Nanobody variants against an Enterococcus glucose-subfamily IIA component

The surface covered by the starting nanobody combined a nonpolar patch, built from methionine, valine, leucine and phenylalanine side chains, with loops bearing asparagine and lysine. It belonged to the target, the glucose-subfamily IIA component of the Enterococcus phosphotransferase system (PTS). All structures and binding outcomes described here were computed, not measured.

Target sequence: MFHFFKKKNIEIYSPVKGEVIELAEVNDPVFSQKMMGEGFAVIPSDSIVYSPVAGTIKSIFPTNHAISIHSSHGLDVLLHVGIDTVTLKGKGLYPKVTVGQKVAIDDELLTMDVQYLKEQEKENTIIVVFPEVKDKSYSIFTGFKEPGEKVMAIQ

Starting nanobody sequence: EVQLVESGGGVVQPGGSLRLSCAASGSLSNINMLAWYRQAPGKQRELVALILIGFAPGSADSVKGRFTISRVNAKDTVYLQMNSLRPEDTALYYCYMQQANREGVNDYWGQGTLVTVSS

In silico complex, binder last:
Amino acid sequence: MFHFFKKKNIEIYSPVKGEVIELAEVNDPVFSQKMMGEGFAVIPSDSIVYSPVAGTIKSIFPTNHAISIHSSHGLDVLLHVGIDTVTLKGKGLYPKVTVGQKVAIDDELLTMDVQYLKEQEKENTIIVVFPEVKDKSYSIFTGFKEPGEKVMAIQ
Amino acid sequence: EVQLVESGGGVVQPGGSLRLSCAASGSLSNINMLAWYRQAPGKQRELVALILIGFAPGSADSVKGRFTISRVNAKDTVYLQMNSLRPEDTALYYCYMQQANREGVNDYWGQGTLVTVSS
């Protein structure tokens, strides 16, 4: 009598079309030193940002540069839009969701005015981090991804 | 004008502990980030620990497991608990608060409190 135990991973998906990179490559020590936990970043090639998880919108920063999600798996997720984009005061960053809204994978969270961010000399890198994932095993699948492709598996 | 005032610095032996505190002279709304930075003699100022509002605290690798930043709810008081202190932790420690909204971004710095870890 044989039991095959399949390890159940928490799967995380790319929020945007673009190049998935490791956090170490992000030009911001808060993220590159993993001070906000493990995760990944995407150098986007599109302006529409989707939810990387199913969950509930926990908060949206007043300047629209960050959204927190309480995932259906019980992990908090920070989605951070760009580098130093807090200084844009909400311009060029347009949330499509509200606090308390339930979201699924591939629901739109936010759109970026990519040309405006470029004019303001802001990197528009999308950063996805899990503050509670500091002691857990995980895998990151780097390279070019479409939204909704698997990028991260947390054990 | 809001000012940040640090306290709790001092001289301690290796392996010892200190608790730094930082109080704002007034109430700050729309706080985005709370942090402690440090600057050792001859070195650049570096981020040690932070709270992005709404998230669990984080710390730099050099102090991970030893230093913990915390905030007292409903007050603009921030702490840095420093345990297992080492000589390389000797520095001037600065409290930092960032206020950010659609009207502006303001950075508030304290004057610093000195921590000396000597054998």

Residues were numbered sequentially along each chain, without an antibody numbering scheme. Each trial made a single swap in the incumbent, the best binder up to that point, and was compared with it.

Trial 1, G58->F in CDR2, ranked far worse. The glycine had lightly touched target M35 and K134, and the variant could not be placed reliably on the target. There may have been no room for a ring.

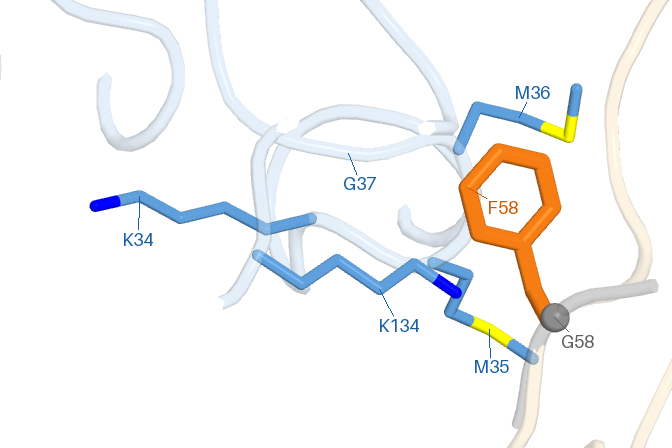
G58->F overlaid on the earlier pose, with the old residue gray, the new one orange and target residues, including M35, M36 and K134, blue. Dashes in these pictures mark polar contacts in a single prediction; the text counts only contacts that most of the models share.

In trial 2, N30->G in CDR1 left predicted binding essentially unchanged, and the swap was not kept. A glancing contact with target P62 disappeared, apparently at little cost.

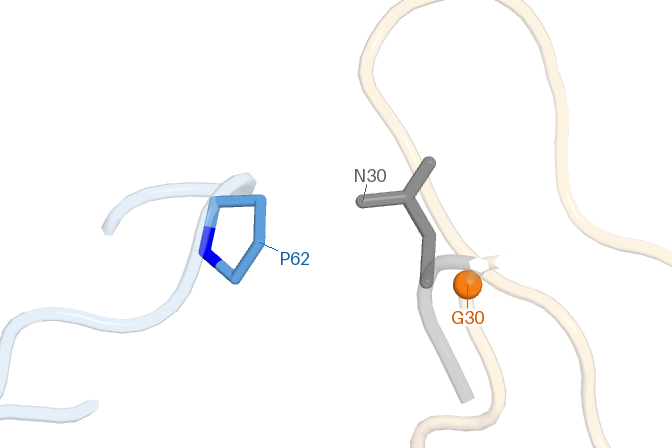
N30->G beside target P62.

Trial 3 introduced R102->W in CDR3 and came out far behind in the prediction. Arginine had hydrogen-bonded to target N64 and the backbone of P62, whereas tryptophan yielded no dependable binding arrangement. Its rigid bulk may have fitted this loop poorly.

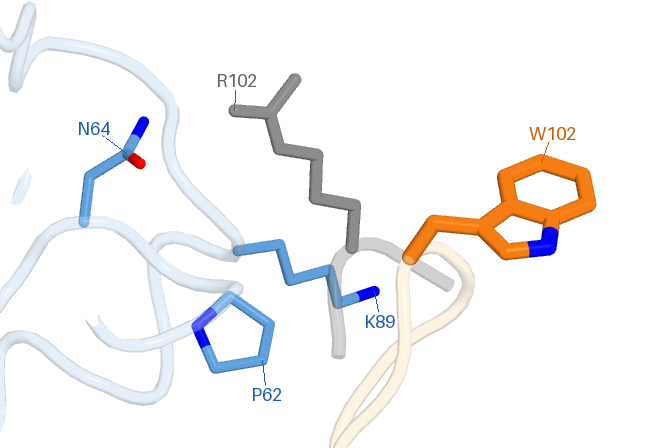
R102->W overlaid on the earlier pose, with target P62, N64 and K89.

With P57->I in CDR2, trial 4 improved the modelled interface and supplied a new incumbent. A backbone hydrogen bond to target K134 gave way to light contacts with target M35, M36 and K134. Meanwhile, binder L50 gained packing against target M36, and binder A56 against target P131. Removing proline's backbone constraint plausibly let these neighbours settle closer.

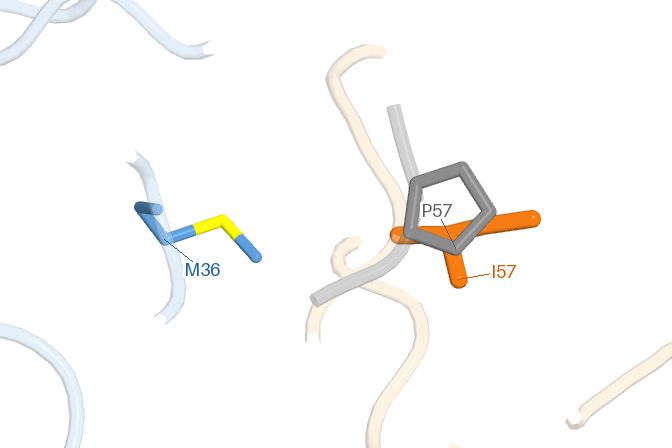
P57->I beside target M36.

Trial 5, G104->S in CDR3, ranked better and was carried forward with I57. Both glycine and serine only grazed target K89, so the contacts did not explain the gain.

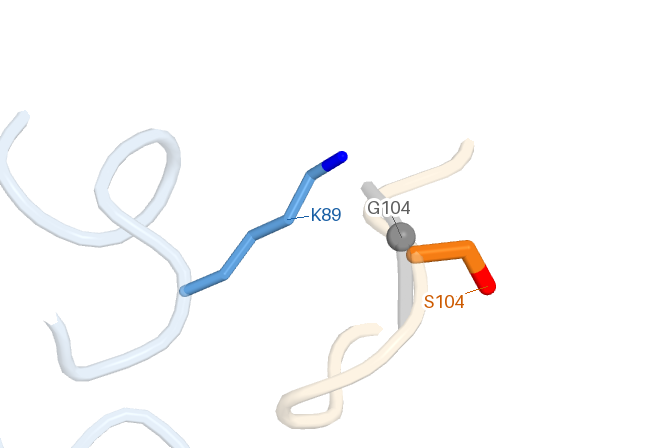
G104->S beside target K89.

In trial 6, F55->W in CDR2 reduced predicted binding. Phenylalanine had rested against target M36, P131 and the strand residues S68, D76, V77 and L78. Tryptophan lost D76 and V77, suggesting that the larger ring matched this surface less well. Binder Q98 also lost its packing with target V86, although binder E103 gained a backbone hydrogen bond to target K89.

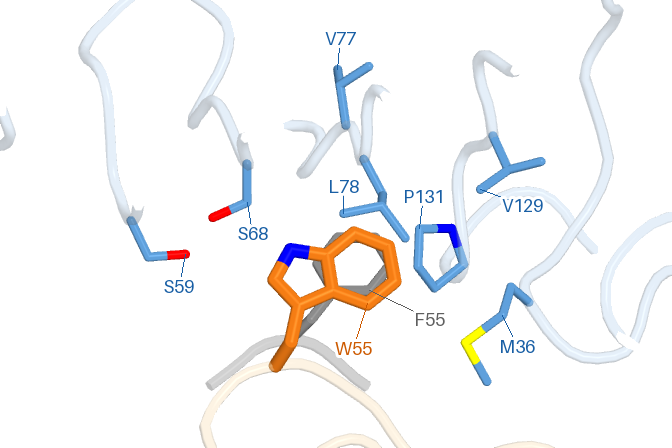
F55->W with target M36, S68, V77, L78 and P131.

Trial 7 placed G58->R in CDR2 and ranked far worse. Where glycine had skimmed target M35 and M36, arginine packed against both and P131 and hydrogen-bonded to the M35 and P131 backbones. Binder D61 even gained a salt bridge to target K134. However, the arginine's positive charge lay near that same lysine, and packing was lost between binder L50 and target V30 and between binder A56 and target M36. Crowding and repulsion probably outweighed the new bonds.

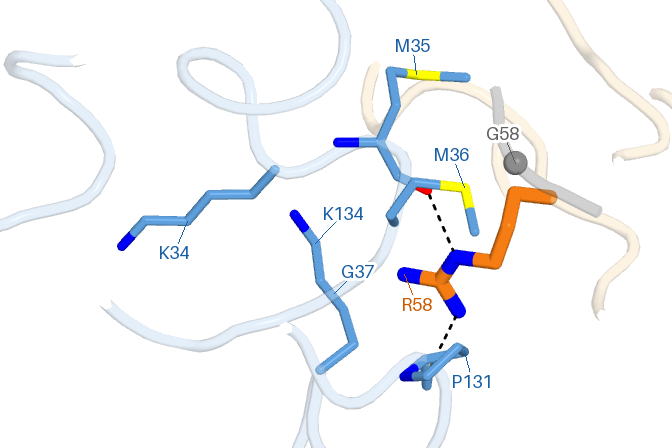
G58->R with target M35, M36, P131 and K134.

The swap in trial 8, L50->F in CDR2, made the modelled interface deteriorate sharply. Leucine had spanned target V30, M35 and M36, but phenylalanine retained only the methionines. Binder L52 and Q98 lost their packing with target M36 and V86, respectively, as though the ring had disturbed the wider fit.

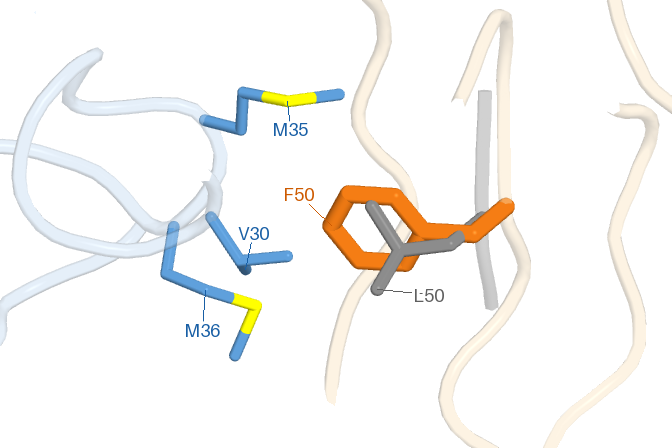
L50->F with target V30, M35 and M36.

Trial 9, Q98->G in CDR3, greatly reduced predicted binding. Glutamine had leaned on target V86, and without it the binder's placement became uncertain. Glycine may have loosened the loop as well as removing that contact.

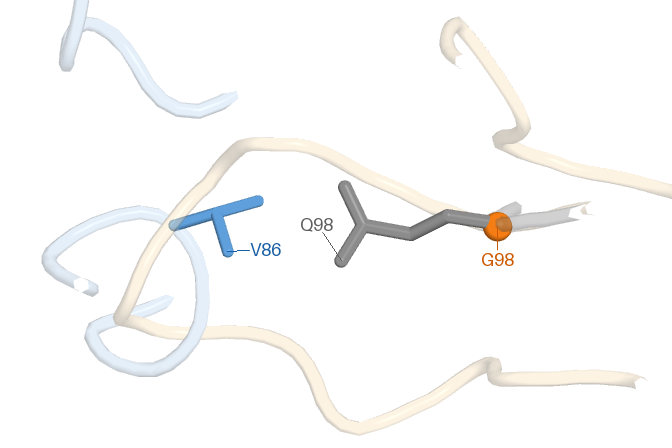
Q98->G overlaid on the earlier pose, with target V86.

In trial 10, R102->L in CDR3 ranked about level with the incumbent and was not adopted. Packing against target T63 replaced the hydrogen bonds to P62 and N64, while target F61 exchanged binder N32 for F55 as a packing partner. Those bonds therefore seemed replaceable, which pointed to shape as the earlier problem with tryptophan.

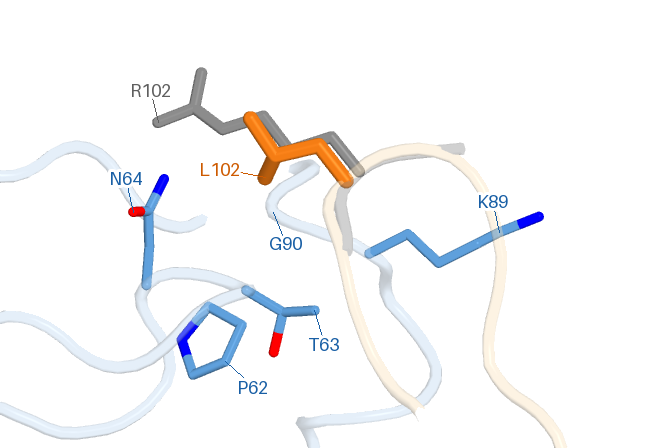
R102->L with target P62, T63 and N64.

Trial 11, F55->L in CDR2, came out behind in the prediction. Leucine kept target S68 and L78 and reached F61, but gave up M36, D76, V77 and P131. Binder L50 also lost packing with target M35. The smaller side chain apparently covered too little of this surface.

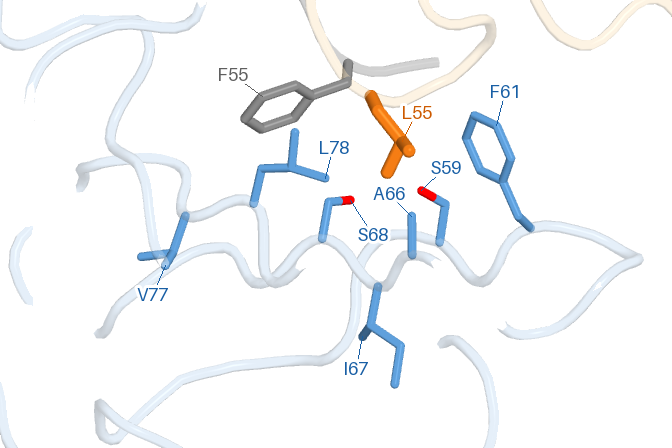
F55->L with target F61, S68, V77 and L78.

For trial 12, E103->N in CDR3 made no appreciable difference to the ranking, and the incumbent stood. Either side chain merely brushed target K89, suggesting that the negative charge contributed little.

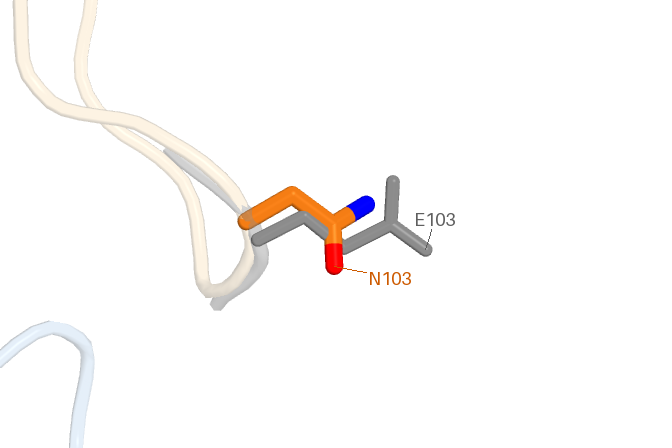
E103->N, with no target residue near enough to be drawn.

Trial 13 made the CDR2 swap F55->I and ranked worse. Of phenylalanine's target partners, isoleucine retained only L78, while adding F61. Together with the leucine and tryptophan results, this implied that the site favored the size and flat shape of a phenyl ring over hydrophobicity alone.

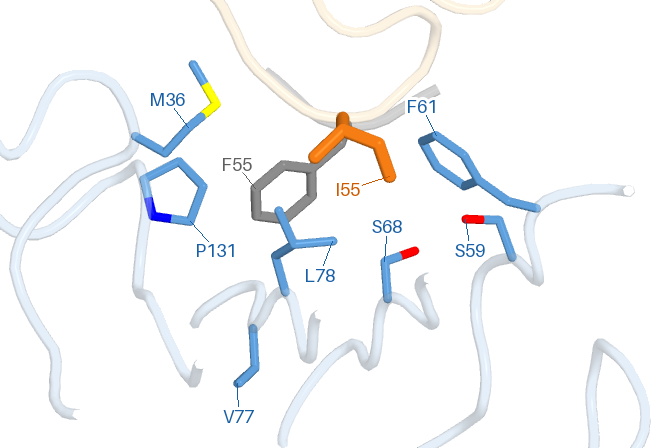
F55->I with target M36, F61, S68, L78 and P131.

In trial 14, M33->R in CDR1 improved predicted binding and joined I57 and S104 in the incumbent. Methionine had made no consistent contact, and arginine only grazed target V30. Nearby, however, binder N30 now packed against target P62, while binder N32 hydrogen-bonded to target H65 and packed against V86. Binder Q98 and V105 gave up their packing with that valine, as did binder F55 with target M36. The benefit thus seemed indirect, arising from a reseating of CDR1.

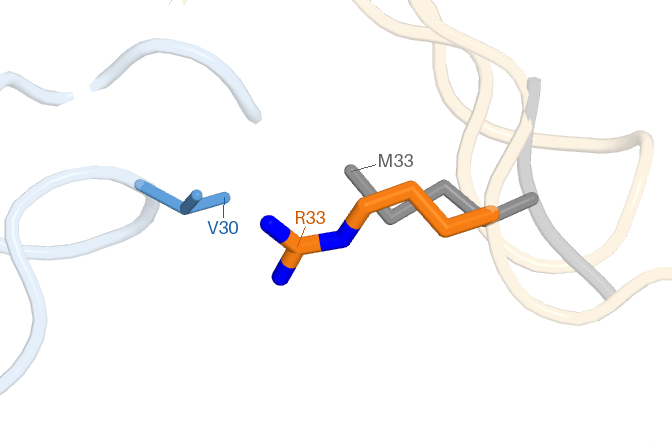
M33->R beside target V30.

Trial 15, L52->F in CDR2, came out roughly even and was not retained. Leucine had contacted target F31 and M36, whereas the ring met M36, L78 and H80, and binder R33 gained a salt bridge to target D28. These gains may have been offset as binder L50, I53 and F55 lost packing with target M35, L78 and V77, respectively.

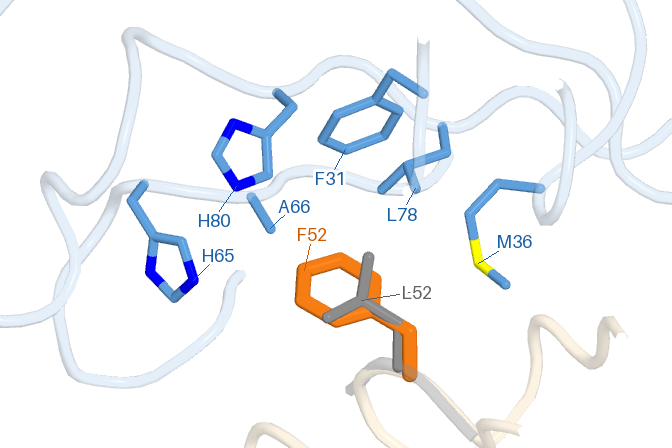
L52->F with target F31, M36, L78 and H80.

With Q98->M in CDR3, the modelled interface deteriorated in trial 16. Methionine packed against target V86, which glutamine by then touched only lightly, and binder R102 gained a hydrogen bond to target N64. Yet binder N30 lost its packing with target P62, and binder N32 its contacts with target H65 and V86. Methionine may have competed with N32 for the valine.

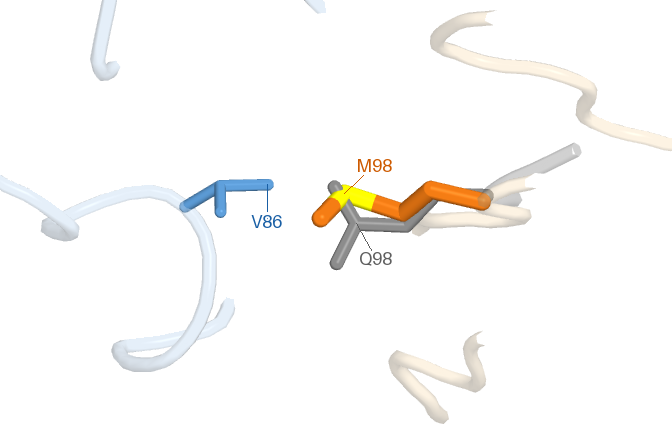
Q98->M beside target V86.

Trial 17, A100->S in CDR3, ranked far worse. Alanine had lain lightly against target F61, P62, T63 and V86, but serine touched only V86. The same CDR1 contacts vanished, although binder R102 bonded to target N64 and binder V105 packed against target V86. A hydroxyl may have been costly in this largely nonpolar space.

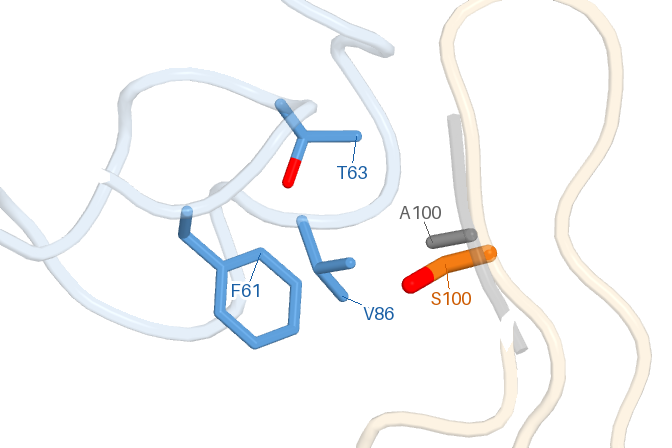
A100->S with target F61, T63 and V86.

In trial 18, V105->F in CDR3 came out behind in the prediction. Valine had packed against target K89, and phenylalanine added the helical residues V86 and T87. Once more, binder N30 lost its packing with target P62, and binder N32 its contacts with target H65 and V86. Extra CDR3 packing seemed to come at CDR1's expense.

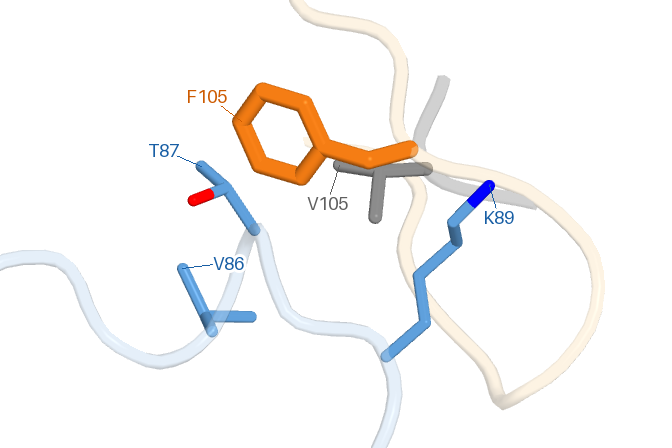
V105->F with target V86, T87 and K89.

The best design overall was that of trial 14, carrying P57->I, G104->S and M33->R. It ranked far better than the start, and its interface was predicted with confidence.

Final nanobody sequence: EVQLVESGGGVVQPGGSLRLSCAASGSLSNINRLAWYRQAPGKQRELVALILIGFAIGSADSVKGRFTISRVNAKDTVYLQMNSLRPEDTALYYCYMQQANRESVNDYWGQGTLVTVSS

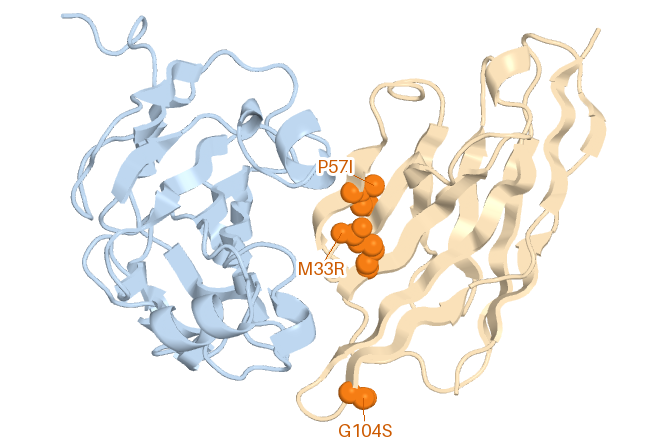
The whole final complex, with the target pale blue, the binder pale orange and the side chains that differ from the start as orange spheres.

The predictions favored a closely fitted hydrophobic CDR2 face. Binder L50 and L52, helped by framework L47, covered the patch formed by target V30, F31, M35 and M36. Binder I53 met target F61, A66 and L78, while binder F55 lay across target K58, S68, D76, V77, L78 and P131. Phenylalanine was the best residue tried at binder position 55, and leucine was preferred to phenylalanine at 50, whereas 52 accepted either. Alongside them, binder A56 packed against target M36 and P131, and binder I57 made a backbone hydrogen bond to target K134.

The predictions also favored arginine at binder position 33 and serine at 104, with binder N32 hydrogen-bonded to target H65 and packed against F61 and V86. Binder positions 102 and 103 did not need their charges. The changes to avoid in the binder, according to the models, were large side chains in place of G58, tryptophan at 102, glycine at 98, a hydroxyl at 100, and added hydrophobic packing at 98 or 105 that reached target V86 at the cost of the CDR1 contacts.